The target was a branch 1 histidine phosphatase superfamily protein from Jannaschia, possibly a single domain of it.

Target sequence: MRLILLRHAKSSWDARDQDDFDRPLNKRGRNAAPKIGKWIAEHADPDTILVSSAARTRETWDLLGLSGTPSFRDDLYHADAVTIRRALPGAGCVLVIGHNPGIGIAAEAFAETPPDHPDFYRYPTAACTILDFDNGPDWRKGRVAGFAVPRDLDG

Starting binder: QLIEKLMSKMEKYVKKFFSKEIVKEFFELRKEMKESGMSDDEQITLFSKFFDRLDEKEDVSPPQLIKLKRIMRKFLLERLEQ

In silico complex, binder last:
């Protein structure tokens, strides 16, 4: 099984009274999402795509440029790591797009050994971890195949 | 009981290391949790929104946010052992 854990790209705080659920990406986020999408495509072809139903996670998916049909999930909106684990299938290539702190905690908890990257523990917007498991997903059993933030991908 | 232990620990850390504005926001969050009778999951979601805002708006330093996240991680590990 391959698991891809992506935090949504950078969002906008311009609208004063906007509901958190409806908050969109900002310009920096819209520029970053295609870069992470290209990097994901170089490593994987997700067959299960689980996306929080919030505006910023949906918009991140749209801008990744990946093929496939997302499942937009209300239960992934600000989900904790346990909830994310429960949503996963037992096999295949799975992309999850979610929110901190849950998505970052999930990446840390699945990893057998964390990547040697200064941003892994902060897990900034558009941070992405790719994990490989011999069997279905289990805590501390994921081998980190890659970790990237948008800054890594500026050529 | 476990969620209350988590939130109390979060409260102590936030009071010690964060600005007055952030401390006030956290106390208002805690008041809402108590007065509304929120479930554990609802409290976790509300805290997640608070954390995500601080993290994304860069209102606080990365070490402070990492420590706050590690408090949450320890809580989740304790829940898994039950």
């Amino acid at each position: 099984m391959r698991l891809i854990l992506l935090r949504h790209a950078k969002s906008s705080w311009d609208a004063r009274d906007q509901d958190d659920f409806d908050r969109p990406l900002n310009k920096r986020g819209r520029n970053a999402a295609p870069k992470i999408g290209k990097w994901i495509a170089e490593h994987a072809d997700p067959d299960t795509i689980l996306v929080s139903s919030a505006a910023r996670t949906r918009e991140t998916w749209d801008l990744l440029g990946l093929s496939g049909t997302p499942s937009f999930r209300d239960d992934l909106y600000h989900a904790d790591a346990v909830t994310i684990r429960r949503a996963l299938p037992g096999a295949g290539c799975v992309l999850v797009i979610g929110h901190n702190p849950g998505i970052g905690i999930a990446a840390e908890a699945f990893a057998e050994t964390p990547p040697d990257h200064p941003d892994f523990y902060r897990y900034p917007t558009a941070a992405c971890t790719i994990l490989d498991f011999d069997n279905g997903p289990d805590w501390r059993k994921g081998r980190v195949a890659g970790f990237a933030v948008p800054r890594d991908l500026d050529g | 009981q476990l969620i209350e232990k988590l939130m109390s620990k979060m409260e102590k850390y936030v009071k010690k290391f964060f600005s007055k504005e952030i401390v006030k926001e956290f106390f208002e969050l805690r008041k809402e949790m108590k007065e509304s009778g929120m479930s554990d999951d609802e409290q976790i979601t509300l805290f997640s929104k608070f954390f995500d805002r601080l993290d994304e708006k860069e209102d606080v330093s990365p070490p402070q946010l990492i420590k706050l996240k590690r408090i949450m991680r320890k809580f989740l590990l304790e829940r898994l052992e039950q």

All structures and binding changes described here were predicted by a computational model, not observed in experiments.

The first mutant carried K57Q, in the binder's third helix, where lysine had rested against target W13. Its predicted interface was better than that of the starting design. Glutamine kept the W13 contact, and binder D55 gained a salt bridge to target R122. Removing a positive charge near this arginine-rich surface may have helped. This mutant became the baseline.

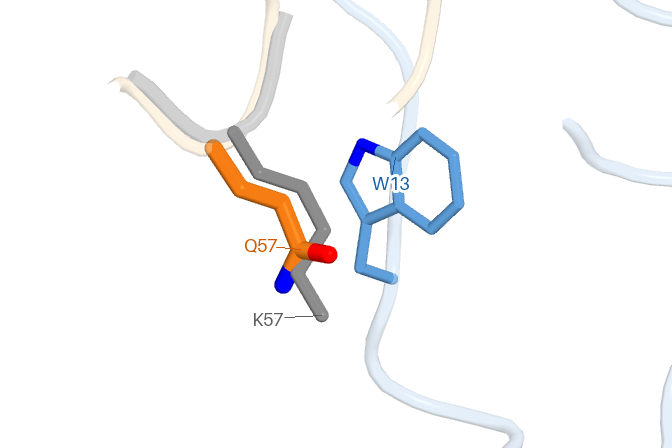
K57Q beside target W13, with the old side chain in gray, the new one in orange and target residues in blue. Dashes in these pictures mark polar contacts in a single prediction; the discussion ignores those that don't recur across predictions.

Next came I44K+D52R+R73K. In helix 3, I44 had grazed target D80, while D52 had formed salt bridges with target R7, R23 and R56. In helix 4, R73 had leaned on target I105. Predicted binding was greatly weakened, and the model could not place the binder reliably. An arginine facing three target arginines was the likeliest cause, although the replacements were not separated.

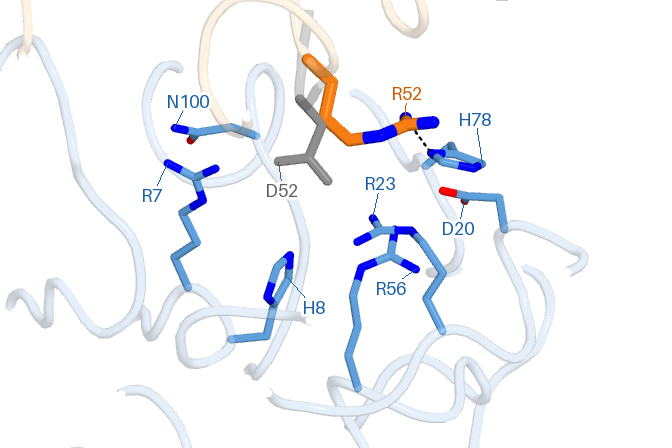
D52R with target R7, H8, R23, R56 and H78.

In T45R+R73F+L76V, the outgoing T45 had barely reached target Y77 and H78, R73 had lain on target I105 near the like-charged R140, and binder L76 had touched target V82. The binder was expected to bind more tightly. R45 donated hydrogen bonds to the backbone of target D75 and Y77, F73 covered target I105, E108 and A109, and V76 made only light contact. The new hydrogen bonds, broader packing and relief of repulsion could each have contributed. All three replacements entered the baseline.

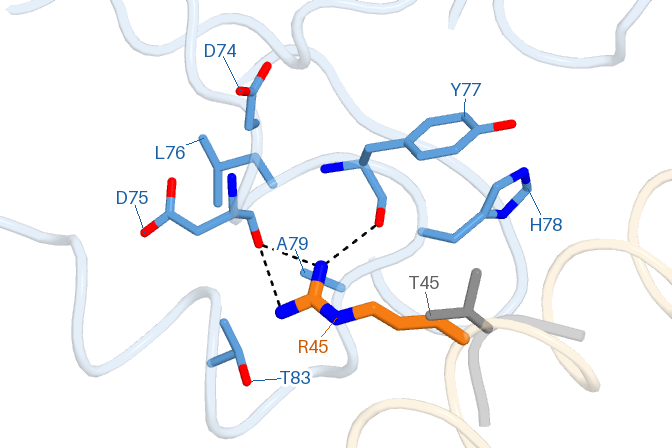
T45R with target D75, Y77 and H78.

S48L replaced a helix 3 serine that had hydrogen-bonded to target H78 and the backbone of N100. It was a setback for predicted binding. Leucine packed against target H78, D80 and P101, but its side chain could form neither bond. The added nonpolar contact apparently did not repay that loss.

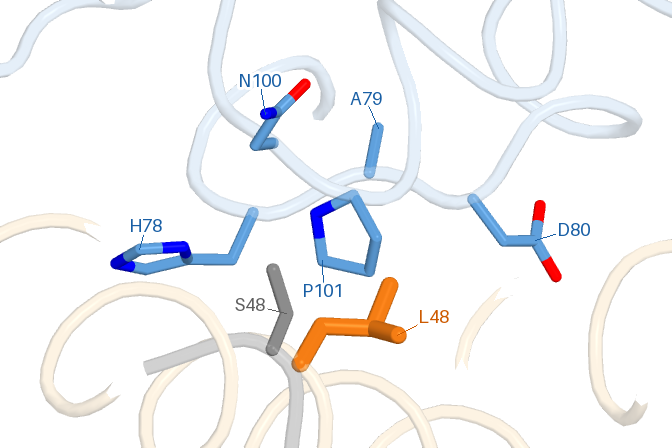
S48L among target H78, D80, N100 and P101.

K69M altered a helix 4 lysine that had lain along target P101 and I105, paired with E108 and hydrogen-bonded to the backbone of Y121. The modelled interface was worse than the baseline's. Methionine touched target P101 and G104 but made neither polar interaction. Lysine probably suited the site because it combined a hydrocarbon stem for packing with a charged tip.

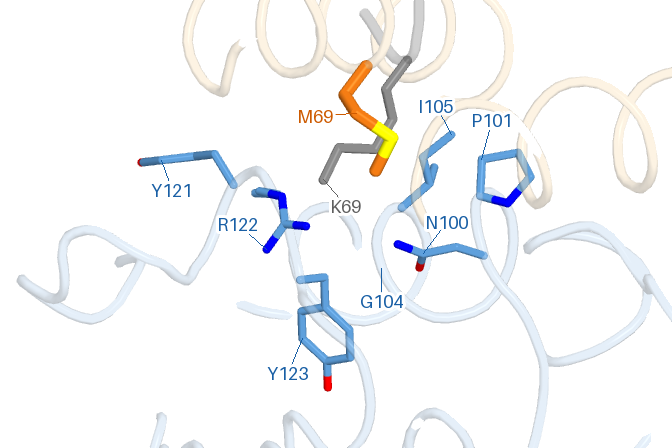
K69M with target P101, G104, I105 and Y121.

S48N returned to the serine that linked target H78 and N100. Computed binding was essentially unchanged. Asparagine hydrogen-bonded to the backbone of target H78 and packed against H78 and P101. Taken with the leucine result, this suggested that a hydrogen bond mattered more here than its exact geometry. The baseline kept serine.

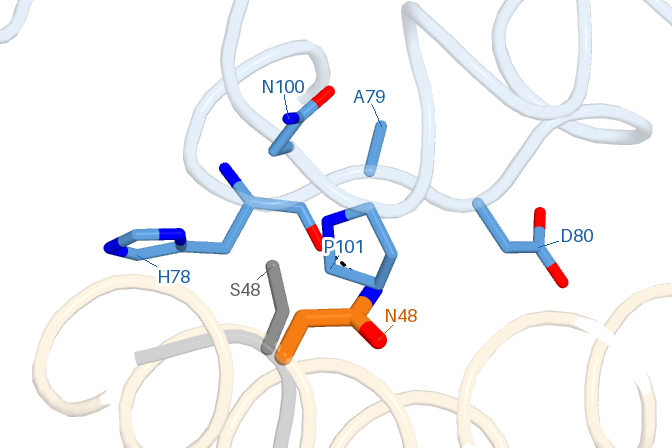
S48N beside target H78, N100 and P101.

D52L replaced the aspartate that, in the current baseline, paired with target R7 and R56, hydrogen-bonded to H8 and touched H78. The binder was expected to bind far less tightly. Leucine only packed against target W13 and H78, and binder D55 lost its hydrogen bond to target N100. A nonpolar side chain probably left the charged groups of this pocket poorly solvated and short of partners.

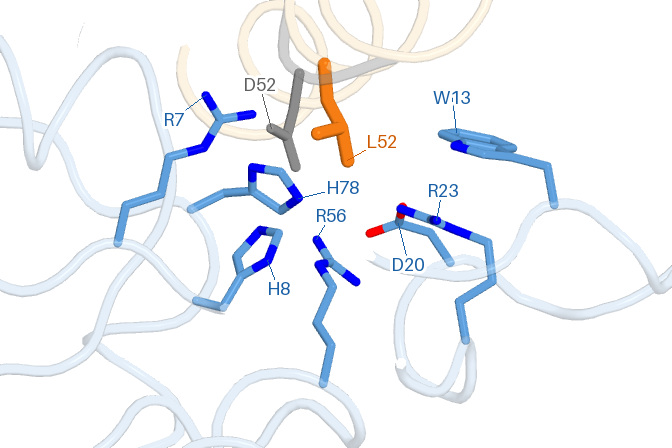
D52L with target R7, H8, W13, R56 and H78.

L77M changed a helix 4 leucine that had made no lasting contact with the target. It was neutral for predicted binding. Methionine reached target A109 and R140, but these peripheral contacts seemed to add little, and the replacement was not kept.

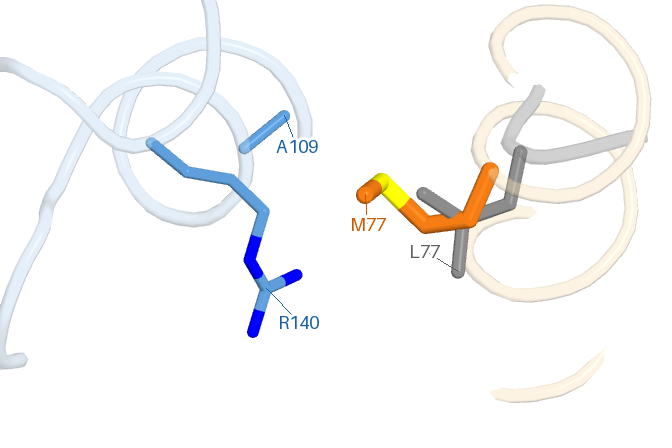
L77M near target A109 and R140.

F51L exchanged a helix 3 ring that had rested on target N100 and P101. The predicted interface was poorer than the baseline's. Leucine retained only P101, and binder S48 lost its hydrogen bonds to target H78 and N100. The larger, flat ring may have both filled the space and held the nearby serine in position.

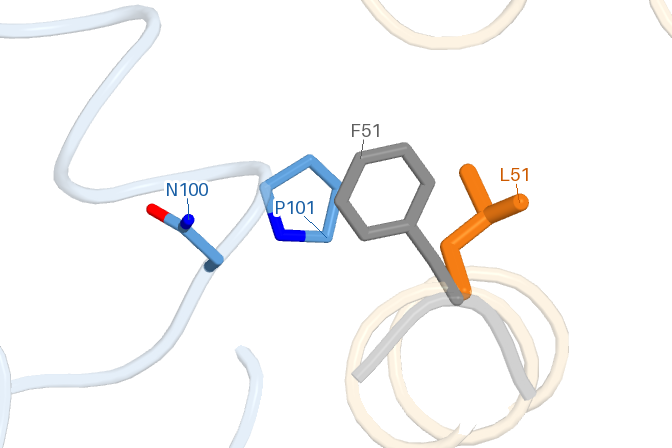
F51L against target N100 and P101.

D52N put an amide in place of the carboxylate that engaged target R7, R56 and H8. Modelled binding stayed about the same. Asparagine gave up the salt bridges but hydrogen-bonded to target R7 and still touched H78. The negative charge therefore seemed dispensable, provided that a compact polar group could accept a hydrogen bond, as leucine could not. Aspartate remained in the baseline.

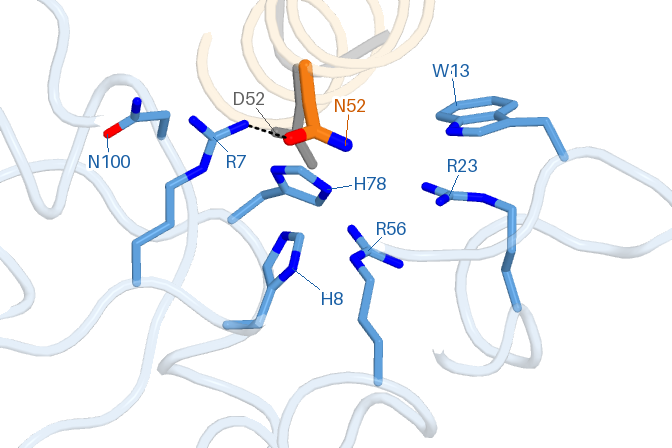
D52N with target R7, H8, R56 and H78.

D41Q+L77M+L80I combined three positions at the margins. Binder D41 had brushed target T83, L77 had lacked a regular partner, and L80 had rested on target W139. The mutant was expected to bind about as tightly as the baseline. Q41 and I80 preserved the old contacts, and M77 again reached target A109 and R140. Binder E81 gained a salt bridge to target R140, while binder R45 let go of target D75. These changes may have been minor or may have cancelled, and the set was not adopted.

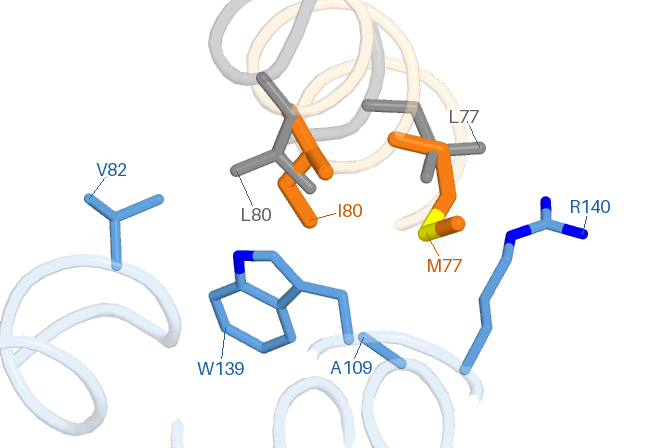
L80I and L77M near target V82, A109, W139 and R140.

D41I then changed only the helix 3 aspartate that had skimmed target T83. It was a setback for computed binding. Isoleucine found no stable contact, and the hydrogen bonds from binder R45 to target D75 and from binder D52 to target H8 disappeared. Each had also been lost in a neutral mutant, so the contacts did not readily explain this result.

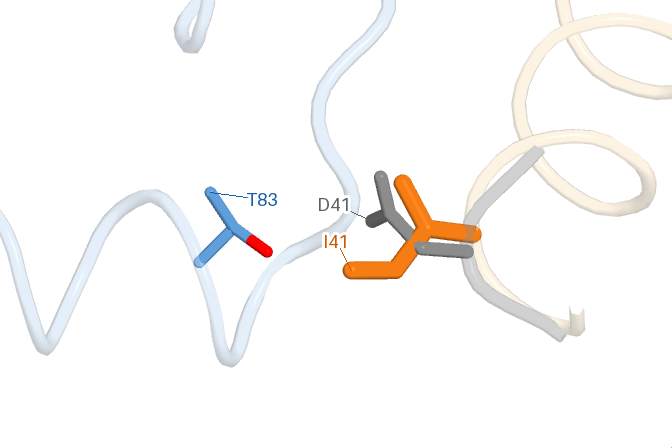
D41I near target T83.

In S48G+R53Q+L65V, the outgoing S48 had bonded to target H78 and N100, R53 had lain against target W13, and L65 had made no persistent contact. The predicted interface was much worse than the baseline's. G48 scarcely touched the target, Q53 kept W13 and added a hydrogen bond to target D20, and V65 still had no partner. Glycine removes a hydrogen-bonding side chain and tends to destabilize helices, which made it the main suspect, but it was not tested alone.

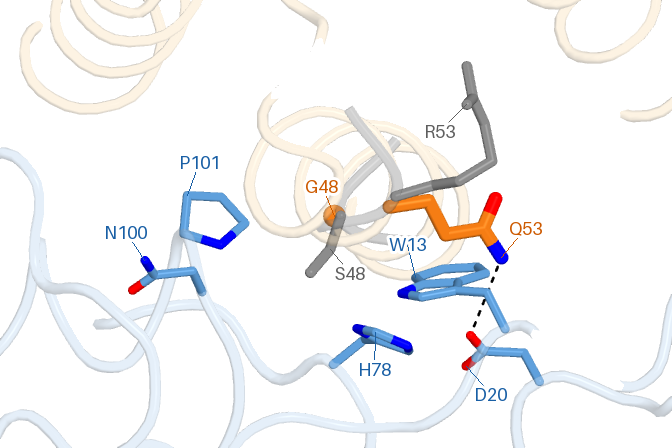
S48G and R53Q with target W13, D20, H78, N100 and P101.

K49R replaced a helix 3 lysine that had packed against target D20 and H78. Predicted binding was left essentially unchanged. Arginine made the same contacts, suggesting that either long, positive side chain could serve. Lysine was retained.

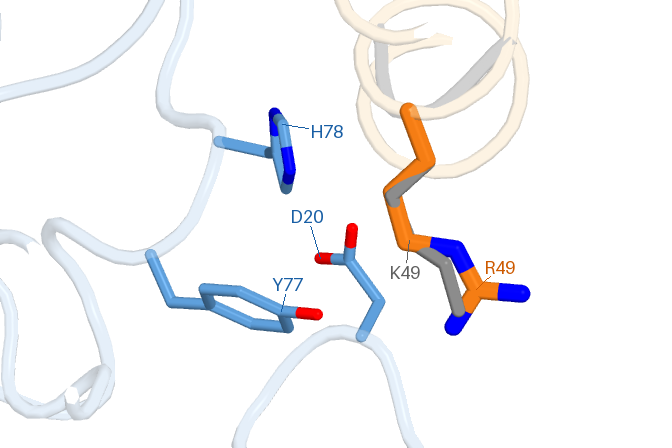
K49R beside target D20, Y77 and H78.

R53L+E56R+Q57S altered the end of helix 3, where all three original residues had touched target W13. Binder E56 had also hydrogen-bonded to target K10 and S11, packed against T125 and formed a salt bridge with R23. The mutant was expected to bind much less tightly. L53 and the binder's new R56 touched only W13, and S57 lost steady contact. Dismantling the glutamate's network and placing a positive charge near target R23 plausibly did most of the damage, though the other replacements may have shared in it.

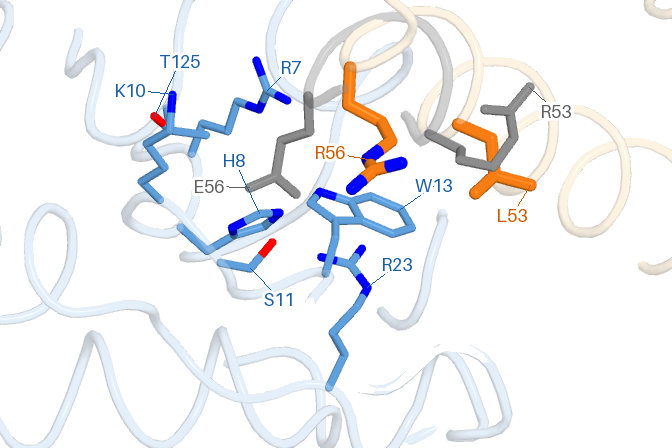
E56R and R53L with target K10, S11, W13, R23 and T125.

S48G+E56A+I66L replaced the serine bonded to target H78 and N100, the glutamate bonded to target K10, S11 and R23, and a helix 4 isoleucine lying on target R122. It was a large setback for predicted binding. G48 made only faint contacts, A56 touched just target W13, and L66 shifted to target Y121. Removing two polar anchors at once was a likely explanation, but their separate costs remained unknown.

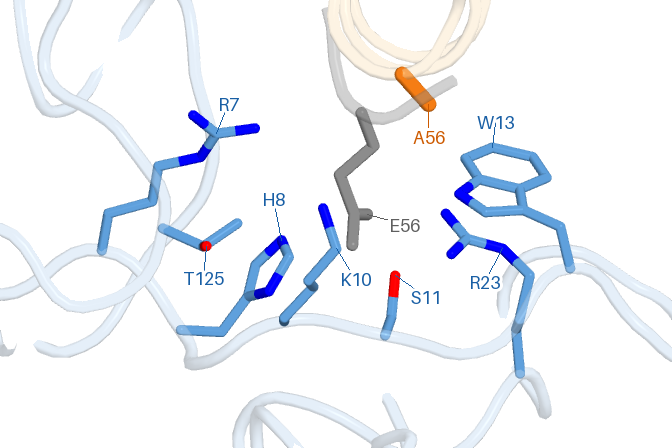
E56A with target K10, S11, W13, R23 and T125.

The best design overall was T45R+K57Q+R73F+L76V, which had a confidently modelled interface and was predicted to bind better than the starting binder.

Final binder: QLIEKLMSKMEKYVKKFFSKEIVKEFFELRKEMKESGMSDDEQIRLFSKFFDRLDEQEDVSPPQLIKLKRIMFKFVLERLEQ

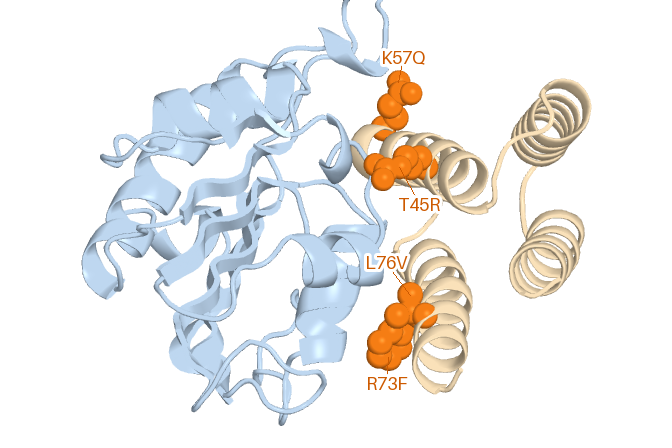
The final complex, with the target in pale blue, the binder in pale orange and the side chains that differ from the start as orange spheres.

Taken together, the predictions favored a binder that met the target's basic pocket with polar groups from helix 3. Position 52 needed a compact hydrogen-bond acceptor, aspartate or asparagine, facing target R7. Position 48 suited serine or asparagine beside target H78, and position 51 preferred phenylalanine to leucine over target N100 and P101. Glutamate at 56 appeared important for engaging target K10, S11 and R23, although it was only changed in combinations. Glutamine was preferred to lysine at 57, and either lysine or arginine served at 49.

On helix 4, the predictions favored lysine at 69, reaching target E108 and the Y121 backbone. Phenylalanine at 73 over target I105 was favored as part of a set with arginine at 45 and valine at 76, while conservative changes at 77 and 80 brought no evident gain. The replacements to avoid were nonpolar side chains at 41, 48, 52 and 69 and, on the weaker evidence of combined mutants, glycine at 48, alanine at 56 and arginine at 52 or 56.